An antibody Fv against a Methylophaga transcriptional regulator

A tryptophan, the only one in the target's sequence, sat in a helix at the site discussed here, alongside leucines, lysines and glutamines. The target was a transcriptional regulator, or possibly one domain of it, from an unclassified Methylophaga, and the binder was an antibody Fv. All structures and binding changes were computed, not measured, with each outcome reflecting how a structure prediction rated the interface.

Target sequence: MKPVNPIDKAIKLAGSQTELARLSDISQAAIWKMAKGHSRCSAESAVKIEKALNGAITRHELRPDLFDAVTAA

Starting design: VH: EVQLQQSGPELVKPGASVKMSCKASGYIDEFGQMHWVKQKPGQGLEWIGYINPIVNITKYNEKFKGKATLTSDKSSSTAYMELSSLASEDSAVYYCARTNVDGQIAYWGQGTLVTVSA VL: NIMMTQSPSSLAVSAGEKVTMSCKSSQSLYDSYTDKYSLAWYQQKPGQSPKLLIYWASTRASGVPDRFTGSGSGTDFTLTISSVQAEDLAVYYCHQNLDDYTFGGGTKLEIK

The predicted pose of the binder on its target:
Amino acid sequence: MKPVNPIDKAIKLAGSQTELARLSDISQAAIWKMAKGHSRCSAESAVKIEKALNGAITRHELRPDLFDAVTAA
Amino acid sequence: EVQLQQSGPELVKPGASVKMSCKASGYIDEFGQMHWVKQKPGQGLEWIGYINPIVNITKYNEKFKGKATLTSDKSSSTAYMELSSLASEDSAVYYCARTNVDGQIAYWGQGTLVTVSA
Amino acid sequence: NIMMTQSPSSLAVSAGEKVTMSCKSSQSLYDSYTDKYSLAWYQQKPGQSPKLLIYWASTRASGVPDRFTGSGSGTDFTLTISSVQAEDLAVYYCHQNLDDYTFGGGTKLEIK
């Protein structure tokens, strides 16, 4: 069982990195960089991804250093 | 192992609407998408759209926006497609098909024949 | 939109012969996330639903005989059947799932 990277989970939930980009209004290049570990997800991007996937992945999961699980609701 | 059972054939009048169903049985991966595909008699396959019932996200082929509406009911493992304002060019077999763990459309229903006739 | 063009539209061969059919896309099907080409092949026998044969350009789906081989890259892809059997009578569709799921027009294979 492999550990699930939050960006990898977001990509799977959306169906592809192209779909996640479309749904979240984040560039595909930025999503690729986050998925490959070349950049970290910003607070703004975490909010966009959570909203795009209707909360199936949370901003807390994406940036636990910036968001508390209880307050993200 | 996933099986898809589609609702029976429909004979409908021009201008009417039809809603067909696709019931999934077996293991249902939380990441899977249910796709819908049109095939006119003797013709090729045409992608209509998909619904991911876990995240409640849909995507439509632009050609079918306003024609097709995709919904799902998680409690019954059933996806639905409604076709509106039916015309003769909508006469076709409509397939539901579900993605596997690799994201490929791999499990197909038997098809629902829709015949639009005056 | 990514356009998919298949050729030939139909062909007829004798059982045991090798068959090659082509699929071309209007743009590269490479997916930088998966590091694969998002190209699949489907078989549809008369009166049946489509069946997945090949995905990621060259990966055989479970239960697909070794005589079916997918190859190609970029925009040019090929399905090869090394020794055609009577049960291979079907229409073969290529399909891209990189962006908006597009099917090619199909290649109808008949057995003489």

Numbering runs sequentially along each chain and follows no antibody scheme. Binder residues are labelled heavy or light. Each mutant was made from, and compared with, the best design up to that point, called the template.

Mutant 1. Light D99Y replaced a CDR-L3 aspartate that lay near the like charge of target E19. The edit was predicted to be severely damaging, and the template was kept. No reliable bound arrangement emerged. Removing a repulsion might have been expected to help, but the much larger tyrosine may not have fitted.

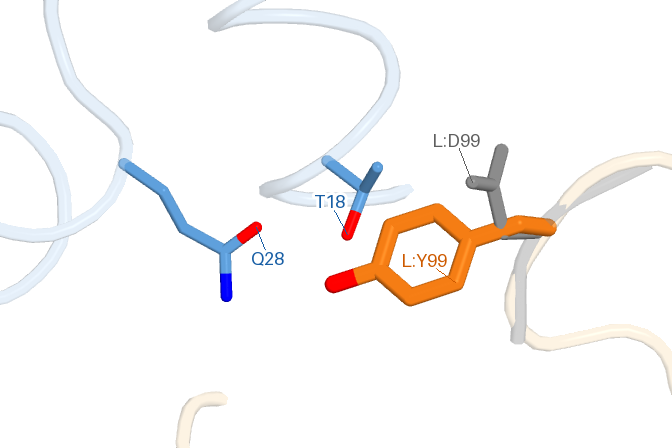
Light D99Y overlaid on the template's pose near target T18 and Q28, with the old side chain gray, the new one orange and target residues blue. Only one of the repeated predictions is pictured each time, with dashes for its possible hydrogen bonds; only those that persist from model to model count as bonds in the text.

Mutant 2. Light S32D changed a CDR-L1 serine that hydrogen-bonded to target Q17 and, through its backbone, to target W32. It was predicted to be neutral and was not carried forward. Aspartate preserved both bonds and also rested against the tryptophan, so a small polar side chain of either kind seemed sufficient.

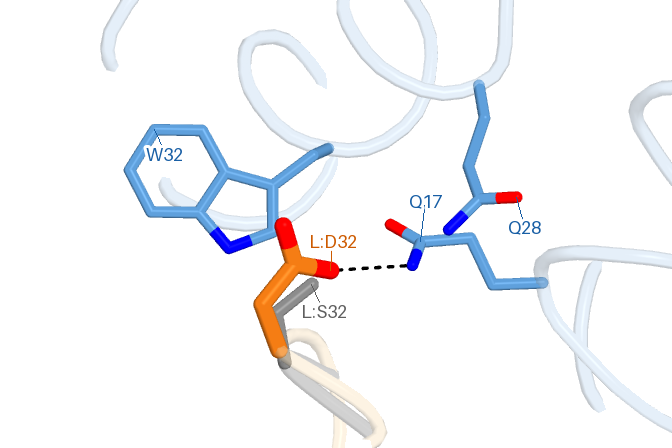
Light S32D with target Q17, Q28 and W32.

Mutant 3. Heavy F31I exchanged a CDR-H1 phenylalanine that lay against target K12 and L13. Predicted binding was far weaker, so the phenylalanine stayed. The complex could not be modelled with confidence. Isoleucine is hydrophobic too, but it branches at the beta carbon, next to the backbone, which may have crowded the loop or pointed the side chain poorly.

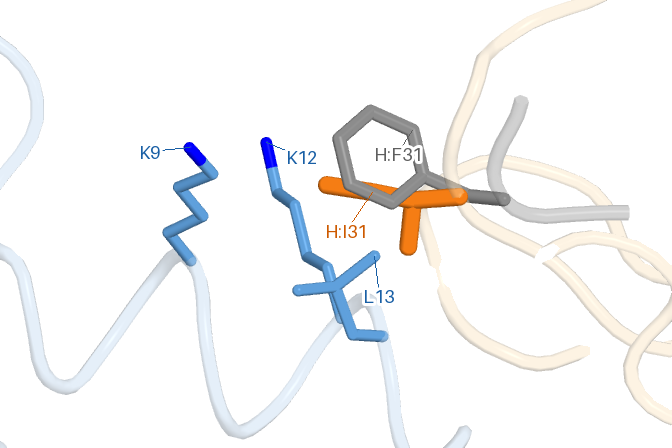
Heavy F31I with target K9, K12 and L13.

Mutant 4. Light Y33M replaced a CDR-L1 tyrosine that hydrogen-bonded to target D8, nestled against target I11, Q17 and A35, and made a backbone hydrogen bond to target K36. The predicted effect was strongly negative, and the edit was dropped. The mutant had no dependable placement on the target. Methionine offers nonpolar surface, but probably could not stand in for a flat, rigid ring tipped with a hydroxyl.

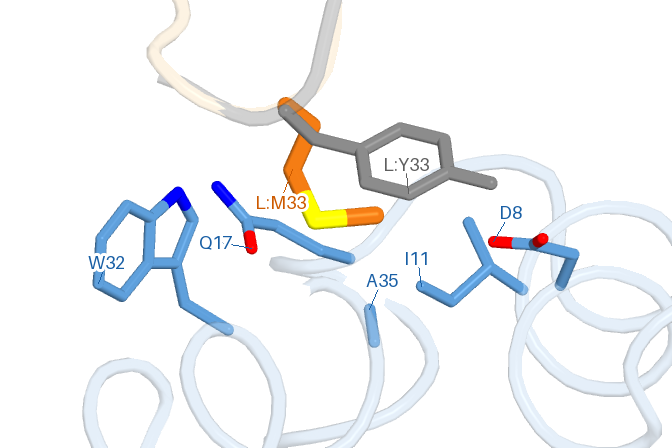
Light Y33M overlaid on the template's pose, with target D8, I11, Q17, W32 and A35.

Mutant 5. Light Y33Q put an amide in place of the same tyrosine, with its bond to target D8 and its contacts around target I11. This was predicted to be highly deleterious, leaving the template unchanged. Again the binding mode was uncertain. Glutamine can donate hydrogen bonds, so that ability alone was apparently not enough. Both replacements lacked the ring and the hydroxyl, and the roles of the two could not be separated.

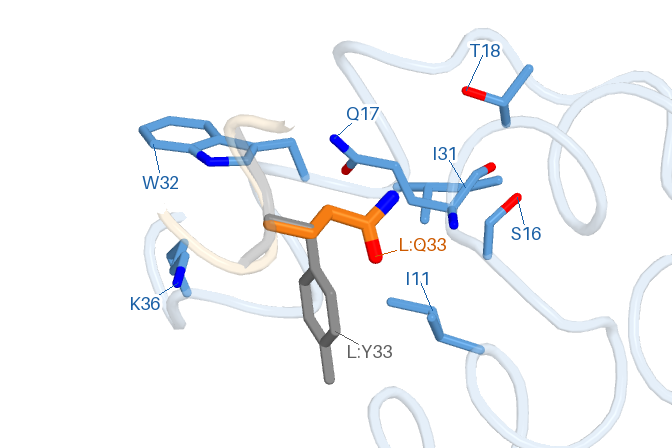
Light Y33Q overlaid on the template's pose, with target I11, Q17, W32 and K36.

Mutant 6. Heavy V55G removed a CDR-H2 side chain that leaned on target L13, at a position whose backbone hydrogen-bonded to target N54. Predicted affinity was much lower, and valine was retained. No trustworthy complex was obtained. Glycine gives a backbone unusual freedom, and it may have loosened the loop that presented this hydrogen bond.

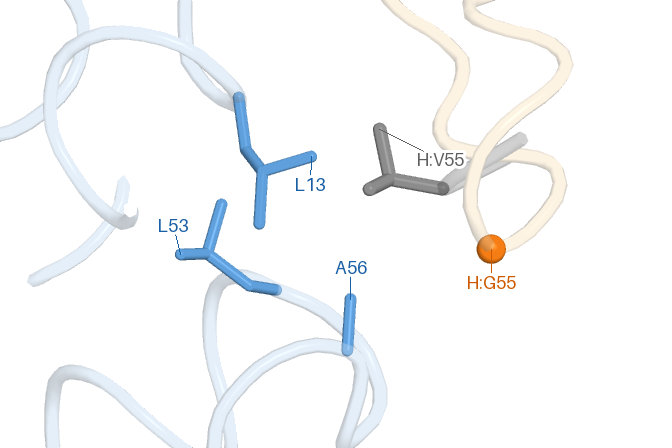
Heavy V55G with target L13, L53 and A56.

Mutant 7. Heavy F31L returned to the phenylalanine that rested on target K12 and L13. The edit was predicted to be beneficial, and this mutant became the template. Leucine kept those contacts and added target P3 and K9. Elsewhere, heavy Q33 and Y50 gained hydrogen bonds to the backbone of target K12 and A14, respectively. Heavy I54 came against target L13, and heavy K59 was no longer close to the like charge of target R22. Leucine is smaller than phenylalanine and lacks isoleucine's beta branch, which probably let the heavy chain settle more closely on this helix.

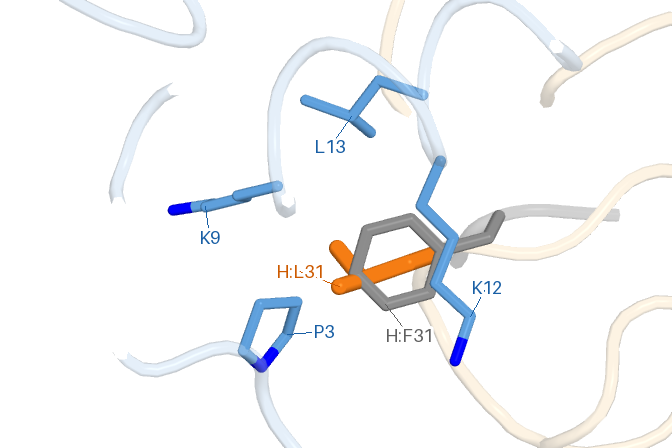
Heavy F31L with target P3, K9, K12 and L13.

Mutant 8. Light Y101H altered a CDR-L3 tyrosine that only grazed target G15. Predicted binding was much weaker, and the edit was discarded. The Fv could not be positioned reliably, a result that so slight a contact did not explain. The tyrosine may have supported neighbouring loops or the pairing of the heavy and light chains.

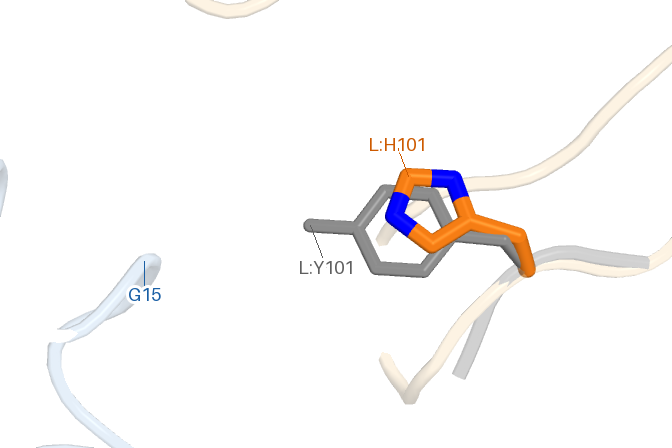
Light Y101H overlaid on the template's pose, with target G15.

Mutant 9. Heavy V55A shortened the valine that touched target L13 and bonded through its backbone to target N54. Predicted affinity was higher, and the edit joined heavy F31L in the template. Alanine kept the backbone bond but gave up the leucine contact, so the contacts alone did not account for the gain. A methyl group may have relieved crowding by valine while still restraining the loop in a way glycine could not.

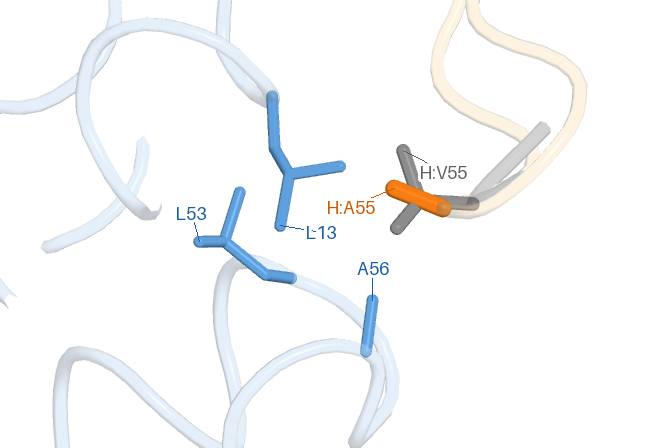
Heavy V55A with target L13, L53 and A56.

Mutant 10. Heavy V101E introduced an acid at a CDR-H3 position whose backbone hydrogen-bonded to target K12. It was predicted to be tolerated, without a gain, and was not adopted. The backbone bond persisted, and the glutamate formed no salt bridge with the lysine. The main chain seemed to matter more here than the side chain.

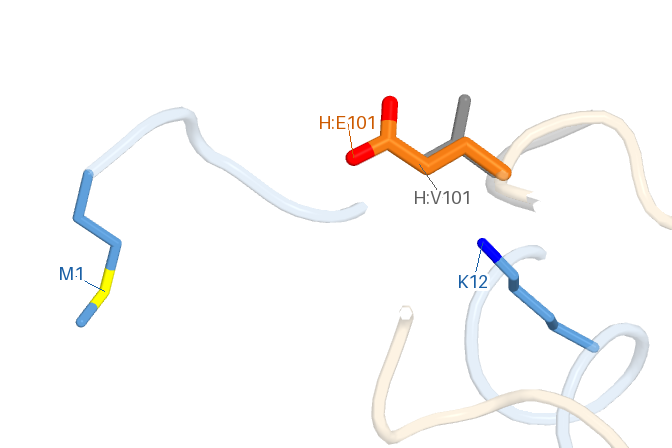
Heavy V101E with target M1 and K12.

Mutant 11. Light S32N replaced the serine bonded to target Q17 and W32. Predicted affinity was essentially unchanged, so serine remained. Asparagine held both hydrogen bonds and added contact with the tryptophan, while nearby light D35 formed a salt bridge with target K36. These additions may have been too exposed to water to contribute much.

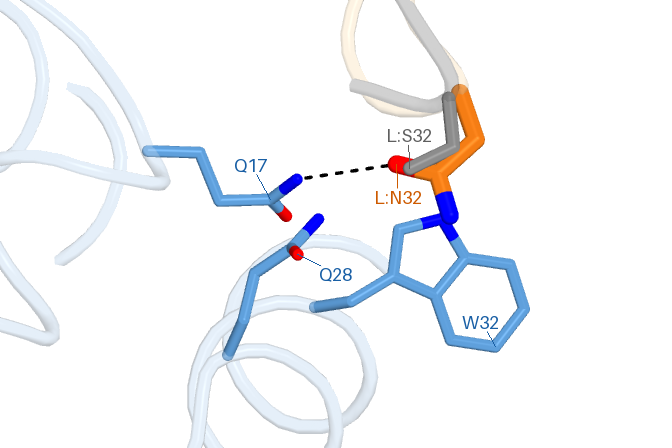
Light S32N with target Q17, Q28 and W32.

Mutant 12. Heavy I57V trimmed a CDR-H2 isoleucine that sat against target L23 and L53. The predicted effect was negligible, and the template stood. Valine still reached both leucines. Heavy A55 gained contact with target L53, while heavy Q33 lost a hydrogen bond to the backbone of target L13. Either branched aliphatic residue appeared able to cover this hydrophobic patch.

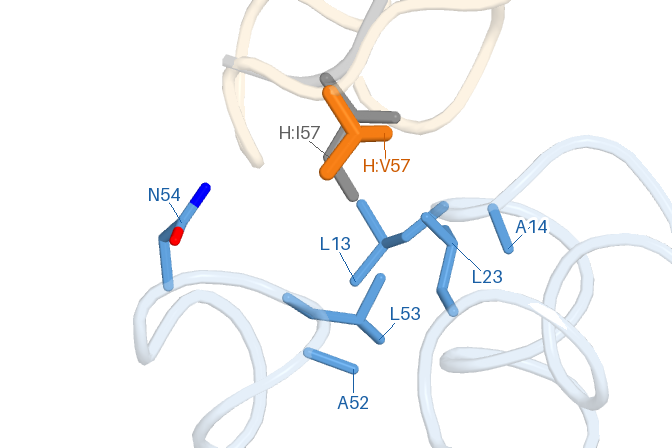
Heavy I57V with target L13, L23, A52 and L53.

Mutant 13. Heavy I54L swapped a CDR-H2 isoleucine touching target L13 for its isomer. This was predicted to be neutral and was set aside. Leucine made the same contact. In contrast to heavy position 31, the location of the branch seemed unimportant, perhaps because there was more room here.

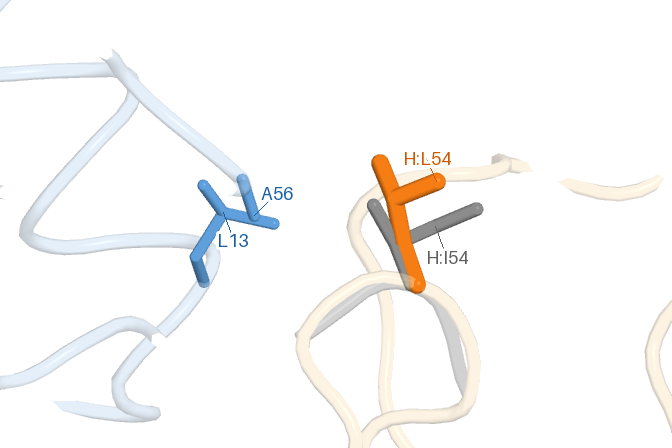
Heavy I54L with target L13 and A56.

Mutant 14. Light D35E lengthened a CDR-L1 acid that had no consistent contact with the target. Predicted binding stayed about level, and the edit was not kept. Glutamate did reach target K36 and formed a salt bridge. Such surface pairs often yield little, since both charges are already well solvated and their flexible side chains must be held still.

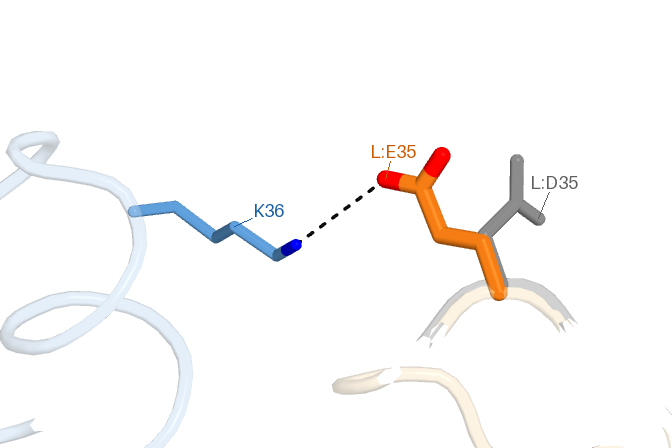
Light D35E with target K36.

Mutant 15. Light S32D was tried again, now on the template carrying heavy F31L and V55A, where the serine still bonded to target Q17 and W32. It was again predicted to be neutral and was left out. Aspartate kept the bonds and touched the tryptophan, and light D35 paired with target K36. The similar outcomes with serine, aspartate and asparagine suggested that their shared hydrogen bonds were enough.

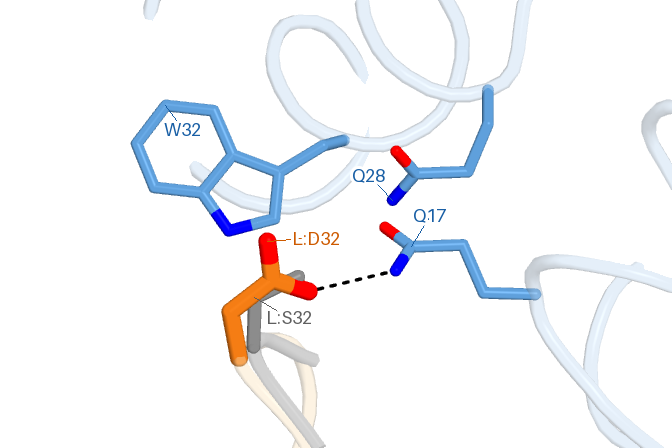
Light S32D with target Q17, Q28 and W32.

Mutant 16. Heavy Y50I replaced a CDR-H2 tyrosine that hydrogen-bonded to the backbone of target A14. The edit was predicted to be very damaging, and tyrosine stayed. No convincing bound structure resulted. Isoleucine is shorter and has no hydroxyl, so it probably lost both the bond and the space-filling role of the ring.

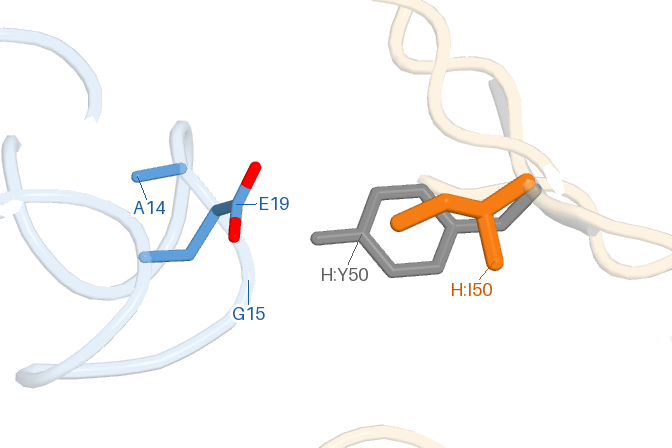
Heavy Y50I overlaid on the template's pose, with target A14, G15 and E19.

Mutant 17. Heavy N52W enlarged a CDR-H2 asparagine that lay against target L13 and hydrogen-bonded to its backbone. Predicted affinity was far lower, and the template was retained. The mutant's position on the target was left in doubt. An indole was likely too bulky for a spot so near the target's main chain, and unlikely to reproduce the amide's bond.

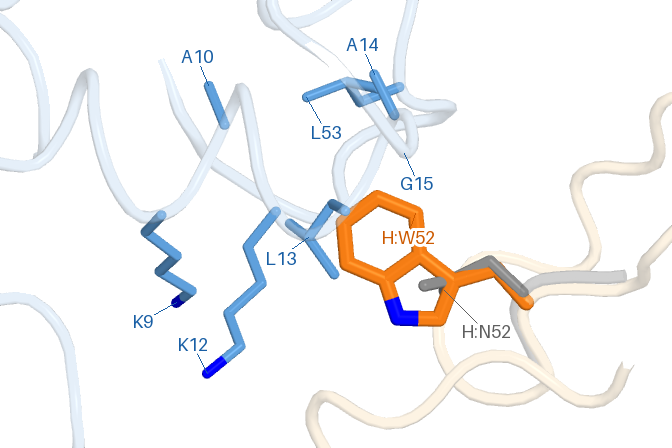
Heavy N52W overlaid on the template's pose, with target K12, L13, A14 and L53.

The best design overall was mutant 9, carrying heavy F31L and V55A. Its interface was modelled with confidence, and its predicted binding was far stronger than that of the starting design.

Final design: VH: EVQLQQSGPELVKPGASVKMSCKASGYIDELGQMHWVKQKPGQGLEWIGYINPIANITKYNEKFKGKATLTSDKSSSTAYMELSSLASEDSAVYYCARTNVDGQIAYWGQGTLVTVSA VL: NIMMTQSPSSLAVSAGEKVTMSCKSSQSLYDSYTDKYSLAWYQQKPGQSPKLLIYWASTRASGVPDRFTGSGSGTDFTLTISSVQAEDLAVYYCHQNLDDYTFGGGTKLEIK

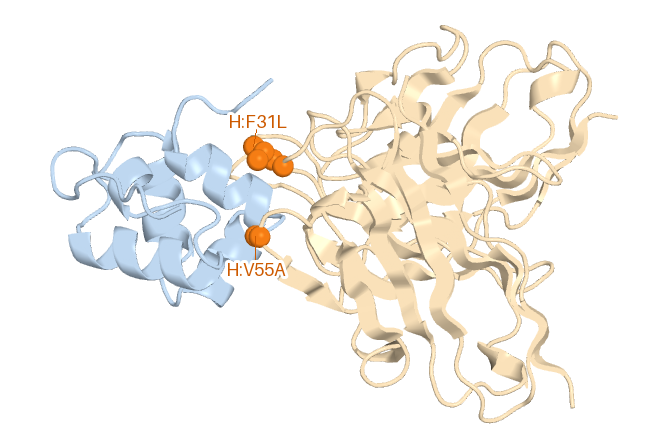
The final complex, with the target pale blue, the binder pale orange and the side chains that differ from the start as orange spheres.

The predictions favored a close fit of the heavy chain around target K12 and L13. Leucine was preferred at heavy 31, against target K9, K12 and L13, and alanine at heavy 55, whose backbone bonded to target N54. Heavy 54 and 57 accepted the similar aliphatic residues tried over the target's leucines. Heavy Q33, Y50, N52 and V101 hydrogen-bonded to the target backbone from K12 to A14, and the predictions favored keeping the tyrosine and the compact asparagine. Heavy D29 and K59 formed salt bridges with target K12 and E19, respectively, though neither was tested.

On the light chain, the predictions favored tyrosine at 33, spanning target D8, I11, Q17 and A35, and accepted a small polar residue at 32, beside target Q17 and W32. An added salt bridge to target K36 brought no predicted advantage. The changes to avoid, on the same computed evidence, were isoleucine at heavy 31, glycine at heavy 55, bulky aromatics at heavy 52 or light 99, and loss of the tyrosines at heavy 50, light 33 and light 101.